A tyrosine on the N-terminal loop of the target marks one edge of a site that also takes in nonpolar strand residues and a partly charged helix. The target is a protein annotated as a diacylglyceryl transferase from a Thermoproteota archaeon, and the binder is a helical minibinder of 87 residues. All structures and binding outcomes described here are computational predictions, not measurements.

Target sequence: MAYRPPIYGMISKKIALEKVLDRFISVVAGVSGIAVLTRDGLPIATRFRSDTPEEVVGAMSASMLAIGERVAMEFGHGDLEKVLVIGKTGYTMLIGAGPDAMVVAILPKEAKIGLVMLELKRASEKIEKIVSEYIFEVP

Starting binder: SLEELIRKYLKILQLKGLVAAYLIEKINKSEKKLEALRSSGDTSEKVQEEIAAIEVMLEKYKAHLKAAREDQERYQKRLDEAERELQ

Predicted complex (target, then binder):
């Protein structure tokens, strides 16, 4: 029988992902955007401020992941955990969320990087669980 | 193995389903905004520019949704074949 995720499961999973993003925003001040993406950069859940150029985030995040994975492999760092791009006025942090997804956050320089690393790791663990659970529980 | 292949296809189908759900919501919201703007009676240049921008994004969302659905159909066929081989 063909496996099609039930409509309630997709809506429930989407709502759960959005709640994870909303919690991150509630704890980390000044977030310009946060997104859950497939590893090739397709959006699954997003929260962007209106001035954030969201249409480019997917493709740029996929490129960052690919380059980061290659760098980790070439220099023997093991599995890639995160990529950090730091500019003078802000930074972008990308973290893997299991084998199928990633999370990217866009932040001002005033956001404390230690808090962001902790909270984004927590978010990625929840997102990995949400994404992987529906694969195993498809009715 | 066939079991590993089946798990792979199920994961791909679920991910494409999540992408499709995201796009459907974006399309629905964009269409509602277009209707509101078009029904407002406001013909200002600012509103016309907003309508045009939404129309561009709506076209992109619809194209991406079509691509995601085509992928779902393709991987569904692969899943069906793998399941038949297993049983």
């Amino acid at each position: 029988m063909a496996y099609r995720p039930p409509i309630y499961g997709m809506i429930s999973k989407k709502i759960a992902l959005e709640k994870v993003l909303d919690r991150f925003i509630s704890v980390v001040a000044g977030v310009s955007g946060i997104a859950v993406l497939t590893r090739d950069g397709l959006p699954i859940a997003t929260r962007f401020r209106s001035d954030t150029p969201e249409e480019v985030v997917g493709a740029m995040s996929a490129s960052m992941l690919a380059i980061g994975e290659r760098v980790a492999m070439e220099f023997g760092h093991g599995d890639l955990e995160k990529v950090l791009v730091i500019g003078k006025t802000g930074y972008t942090m990308l973290i893997g969320a299991g084998p199928d997804a990633m999370v990217v956050a866009i932040l001002p320089k005033e956001a404390k990087i230690g808090l962001v690393m902790l909270e984004l790791k927590r978010a990625s663990e929840k997102i990995e669980k949400i994404v992987s659970e529906y694969i195993f529980e498809v009715p | 193995s066939l079991e590993e292949l089946i798990r792979k296809y199920l994961k791909i189908l679920q991910l494409k389903g999540l992408v499709a759900a995201y796009l459907i919501e974006k399309i629905n919201k964009s269409e509602k905004k277009l209707e509101a703007l078009r029904s407002s009676g406001d013909t200002s240049e600012k509103v016309q520019e907003e309508i045009a921008a939404i129309e561009v994004m709506l076209e992109k969302y619809k194209a991406h949704l079509k691509a995601a659905r085509e992928d779902q159909e393709r991987y569904q066929k692969r899943l069906d074949e793998a399941e038949r081989e297993l049983q």

The binder's first helix makes most of the initial contacts, while its second reaches the target's N-terminus. Each round mutates the current lead, at first the starting binder, and is judged against it.

Round 1 combines K11I and L15V, at first-helix positions that both rest against target Asp100. Predicted affinity decreases. Ile11 touches Asp100 and Ser132, while Val15 only grazes Thr38, Ile44, Asp100 and Val131. Valine may be too short to fill this space, and isoleucine removes a positive charge beside an aspartate. Neither is kept.

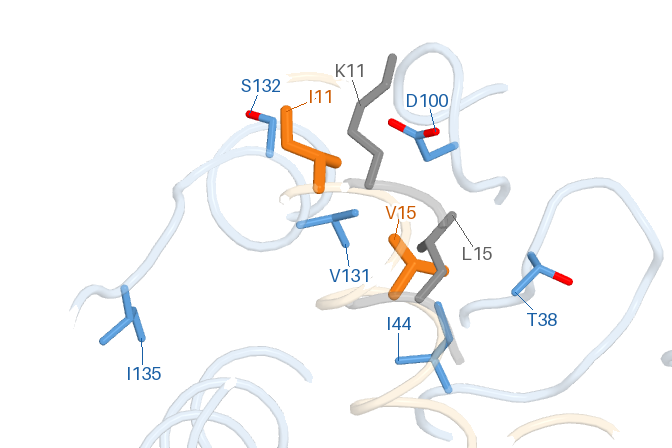
K11I and L15V near target Thr38, Ile44, Asp100 and Ser132, with old side chains gray, new ones orange and target residues blue. Only one of the repeated predictions is pictured each time, with dashes for its possible hydrogen bonds; the text follows the consensus of the predictions, so the two can differ.

Round 2 introduces L10I and Y22W. Binder Leu10 contacts target Tyr3, and binder Tyr22 lies along target Pro43, Ile44, Ala45 and Thr46. The pair is predicted to be beneficial and enters the current lead. Ile10 adds contact with Tyr134, while Trp22 retains the strand contacts and hydrogen bonds to Thr46. The indole plausibly suits this stretch by offering both a broad face and a donor, although either mutation could account for the gain.

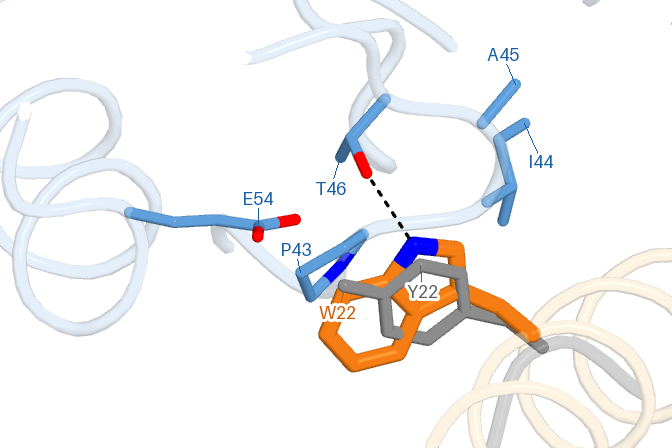
Y22W with target Pro43, Ile44, Ala45 and Thr46.

Round 3 tests K11H and L79W. Binder Lys11 now touches target Asp100, Ser132 and Tyr134 and hydrogen bonds to the backbone of Val131 and Ser132, though near the like-charged Lys13. Leu79, on the second helix, meets target Tyr3. The calculation disfavors the pair, which is dropped. His11 hydrogen bonds to Asp100 but gives up the backbone bonds, perhaps for lack of reach. Trp79 adds contact with Ala2, while binder Val19 loses target Ile44.

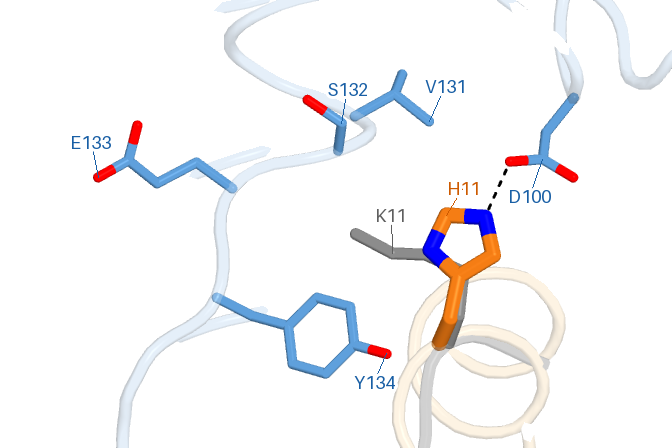
K11H with target Asp100, Val131, Ser132 and Tyr134.

In round 4, G17Q alters a binder position that scarcely reaches target Met10, and W22F replaces the indole bonded to Thr46. Predicted affinity decreases sharply, so the current lead stands. Gln17 contacts target Pro5 and Met10, and binder Lys11 gains a salt bridge to Asp100, but Phe22 loses Ala45 and the Thr46 hydrogen bond. The smaller ring may be responsible, as may a polar amide on a nonpolar surface.

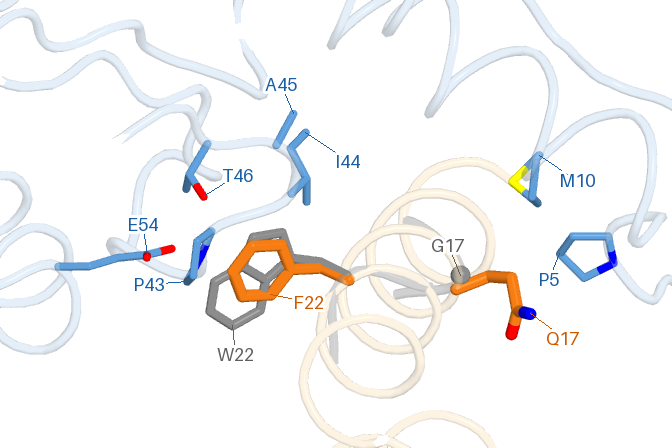
W22F and G17Q with target Pro5, Met10, Ala45 and Thr46.

Round 5 pairs L15K with D80E. Binder Leu15 sits against target Asp100, and Asp80 just brushes target Ala2. The predicted effect is negative, and both are discarded. The binder adopts a different pose, with Lys15 on target Tyr8 and Glu80 making no stable contact. A charge at position 15 may fit the original site poorly, despite the nearby aspartate.

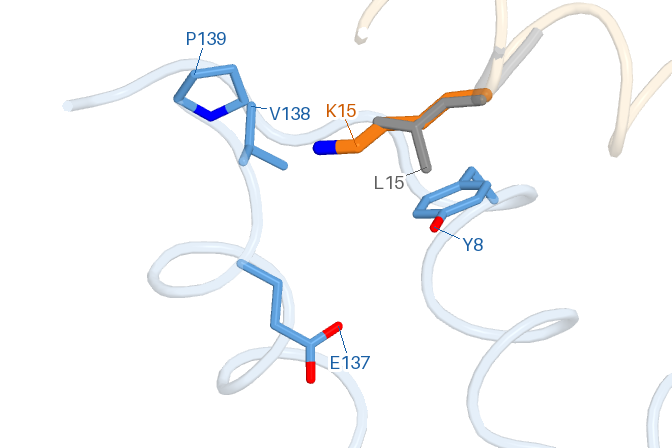
L15K with target Tyr8 and Glu137 to Pro139.

Round 6 makes A21W and D80N, at binder positions in marginal contact with target Lys14 and Ala2, respectively. These mutations are predicted to weaken binding and are not retained. Trp21 lies against target Ile11 and Lys14, and Asn80 remains peripheral. Binder Lys11 gains the Asp100 salt bridge, while binder Gln14 loses target Met10. These mixed changes do not clearly explain the result.

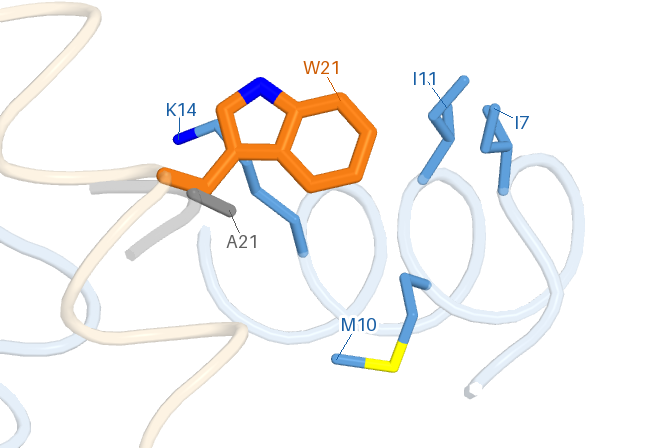
A21W with target Ile7, Met10, Ile11 and Lys14.

Round 7 applies G17M and L23N. Binder Gly17 has only a glancing contact with target Met10, and Leu23 has no persistent partner. Predicted affinity increases, and this variant becomes the current lead. Met17 nestles against target Pro5, Ile7 and Met10, while Asn23 stays off the interface. Binder Arg7, Leu18 and Glu83 also gain contacts with target Tyr134, Lys14 and the Tyr3 backbone, respectively. Methionine probably suits this nonpolar patch better than glycine or glutamine, though its effect is not isolated.

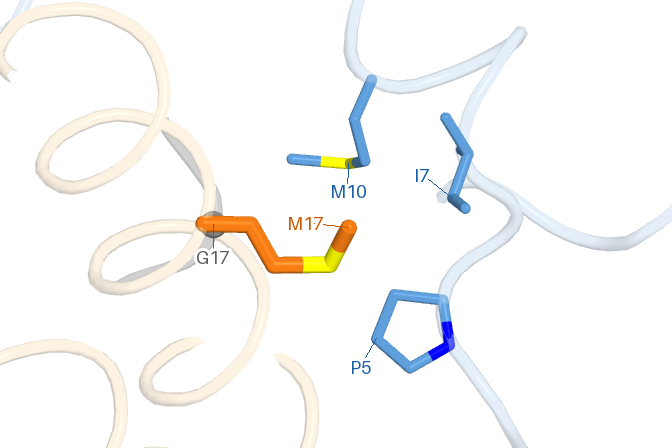
G17M with target Pro5, Ile7 and Met10.

Round 8 brings K11E and L18R. Binder Lys11 forms a salt bridge with target Asp100 and touches Tyr134, while Leu18 sits among target Met10, Lys13, Lys14 and Ile44. The pair is predicted to be strongly deleterious and is set aside. No reliable pose emerges. Repulsion is a plausible cause, since glutamate would face an aspartate and arginine would lie between lysines.

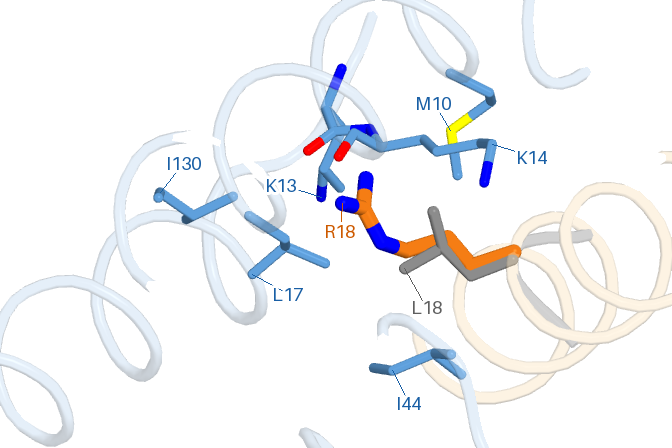
L18R with target Met10, Lys13, Lys14 and Ile44.

In round 9, E25Y replaces a binder glutamate that pairs with target Lys14 but lies near Glu18, and L79Y replaces the leucine on target Tyr3. The calculation strongly disfavors this variant, leaving the current lead unchanged. The binder cannot be placed with confidence. Loss of the salt bridge may matter, as may an aromatic ring crowding the target's N-terminus.

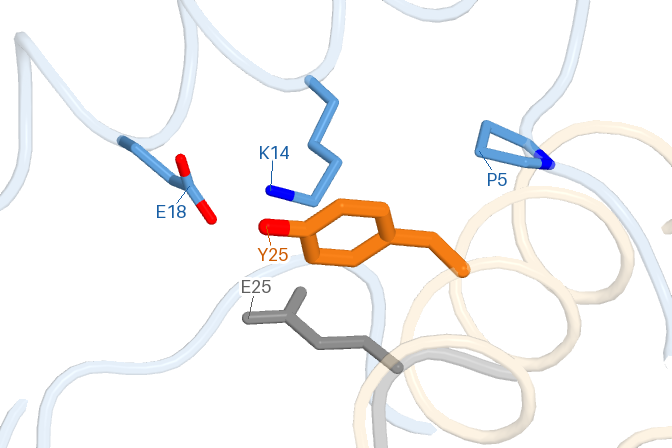
E25Y with target Lys14 and Glu18.

Round 10 substitutes L15Q and E25Q. Binder Leu15 now rests on target Thr38, and Glu25 pairs with target Lys14. The predicted effect is strongly negative, and neither is carried forward. The binding geometry is uncertain, but the amides would make a nonpolar contact polar and remove a complementary charge, either of which could be costly.

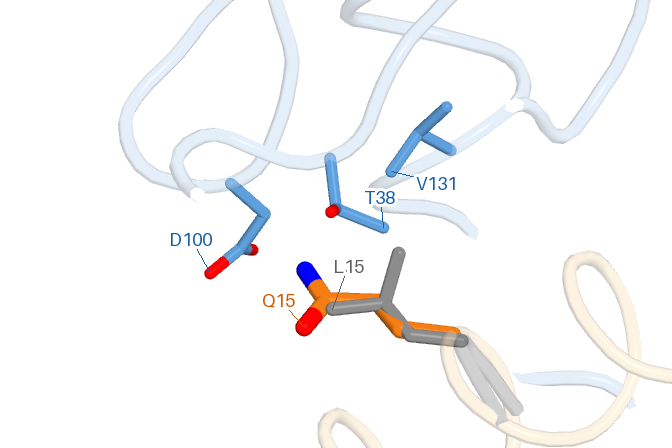
L15Q with target Thr38, Asp100 and Val131.

Round 11 examines W22G and Q76E. Binder Trp22 covers target Pro43 to Thr46, and Gln76 hydrogen bonds to the backbone of target Tyr3. Predicted affinity decreases greatly, and the variant is abandoned. No dependable model of the complex results. Glycine removes the whole ring and may destabilize the helix, while glutamate lacks glutamine's side-chain donor.

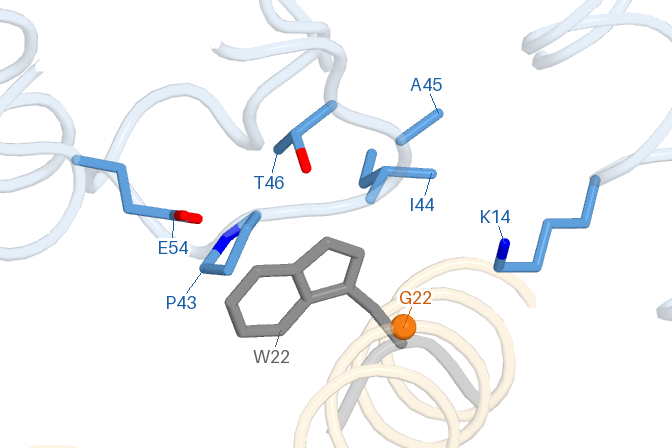
W22G with target Pro43, Ile44, Ala45 and Thr46.

Round 12 joins Q14R and L18G. Binder Gln14 hydrogen bonds to target Tyr3 and the backbone of Glu133 and Ile135, and touches Met10, Tyr134 and Ile135. Leu18 occupies the space between the target's helix and Ile44. The pair is predicted to weaken binding substantially and is not adopted. In an altered pose, Arg14 has no lasting partner and Gly18 only skims target Gly9, suggesting that the original residues help to position the helix.

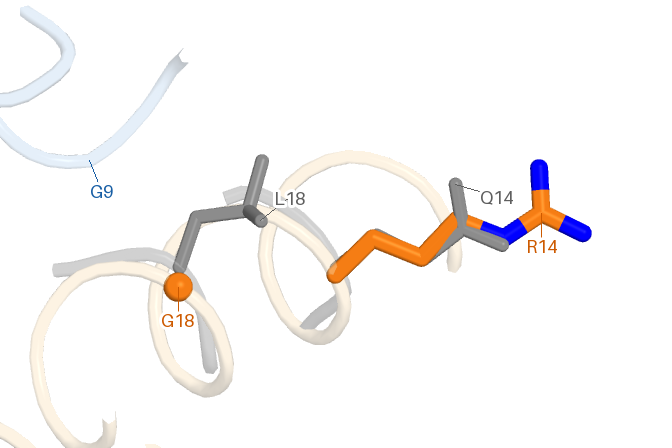
Q14R and L18G with target Gly9.

Round 13 changes the same hydrogen-bonding glutamine and neighboring leucine with Q14F and L18S. Predicted affinity decreases markedly, and the current lead is retained. Phe14 contacts only target Lys13 and Ser18 only Ile44, while binder Glu83 loses its bond to Tyr3. Phenylalanine cannot reproduce the amide's hydrogen bonds, and serine is probably too small and polar to replace leucine.

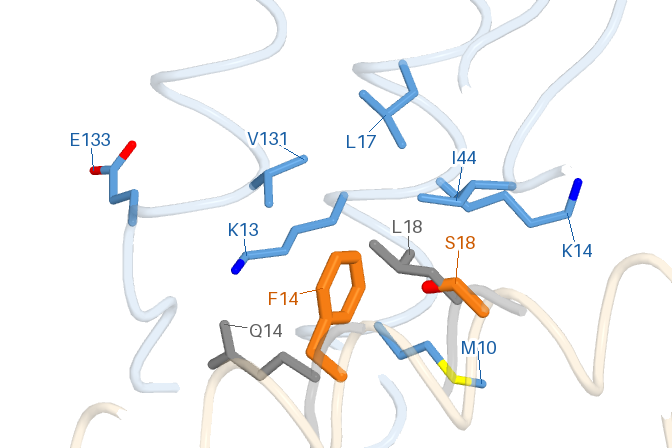
Q14F and L18S with target Met10, Lys13, Ile44 and Glu133.

Round 14 consists of I10F and E25K. Binder Ile10 touches target Tyr3 and Tyr134, and Glu25 is the partner of target Lys14. Heavily disfavored by the calculation, the pair is discarded. The pose is unresolved, but phenylalanine may crowd the tyrosines, and Lys25 would confront a like charge on Lys14.

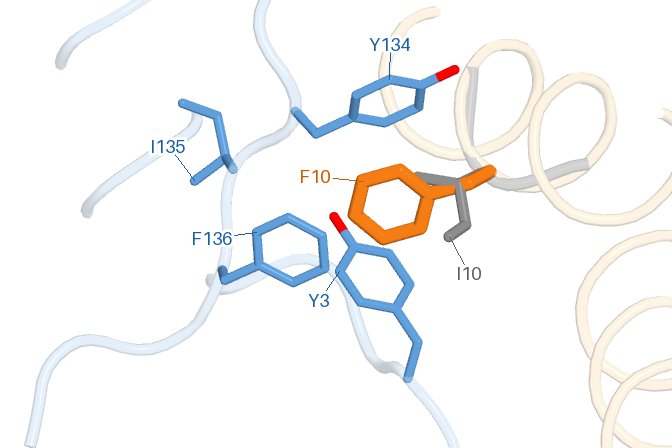
I10F with target Tyr3 and Tyr134.

Round 15 shortens side chains with V19A and E83S. Binder Val19 contacts target Leu42 and Ile44, while Glu83 touches Ala2 and hydrogen bonds to the Tyr3 backbone. The mutations are predicted to be deleterious and are left out. Ala19 keeps only Leu42, and Ser83 disengages. Binder Gln14 trades its contacts with target Tyr134 and the Glu133 and Ile135 backbone for a bond to Lys13. These losses apparently outweigh added contacts at binder Ala21 and Trp22.

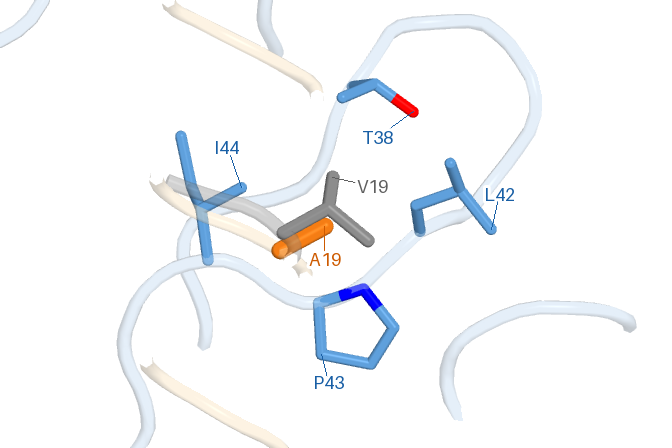
V19A with target Leu42 and Ile44.

Round 16 uses I10R and L15H, replacing the binder isoleucine against target Tyr3 and Tyr134 and the leucine on Thr38. The predicted effect is large and negative, so neither is kept. The binder shifts to another pose, where Arg10 has no consistent contact and His15 hydrogen bonds to target Tyr3 and touches Tyr8. Both positions appear better served by aliphatic side chains.

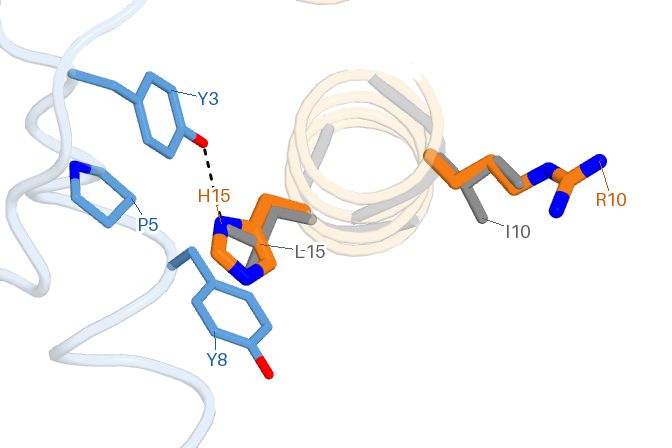
L15H and I10R with target Tyr3, Pro5 and Tyr8.

The best design overall comes from round 7 and carries L10I, G17M, Y22W and L23N. Its interface is modelled with confidence, and its predicted affinity is much higher than that of the starting binder.

Final binder: SLEELIRKYIKILQLKMLVAAWNIEKINKSEKKLEALRSSGDTSEKVQEEIAAIEVMLEKYKAHLKAAREDQERYQKRLDEAERELQ

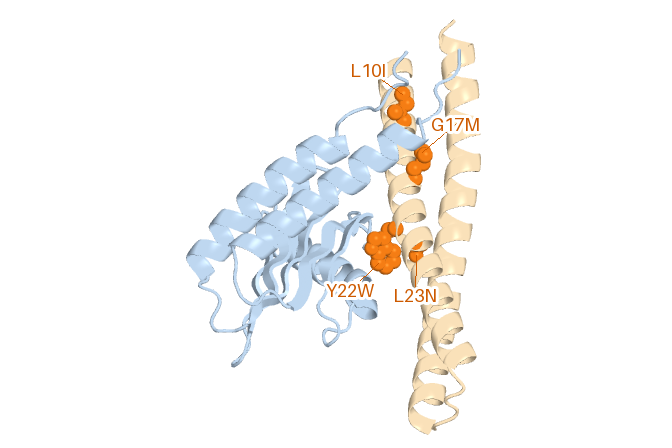
The final complex, with the target pale blue, the binder pale orange and side chains that differ from the start as orange spheres.

For this target, the predictions favor a helix with a largely nonpolar face. On the binder, this means isoleucine at 10 against the target's tyrosines, leucine at 15 on Thr38, methionine at 17 on the Pro5 patch, leucine at 18 and valine at 19 around Ile44, and tryptophan at 22 along Pro43 to Thr46. Polar groups are favored where they have partners: binder Gln14 with the target's C-terminal backbone, and binder Lys11, Glu25 and Lys26 opposite target Asp100, Lys14 and Glu54. On the second helix, Gln76, Leu79 and Glu83 engage target Tyr3.

The calculations argue against shrinking the central side chains, placing polar or charged groups at 10, 15 or 18, replacing Gln14, and removing or reversing the charges at 11 and 25. Aromatic additions at 10, 21 and 79 also occur only in disfavored variants. Because every mutation is tested in a pair, these preferences for individual positions remain inferences.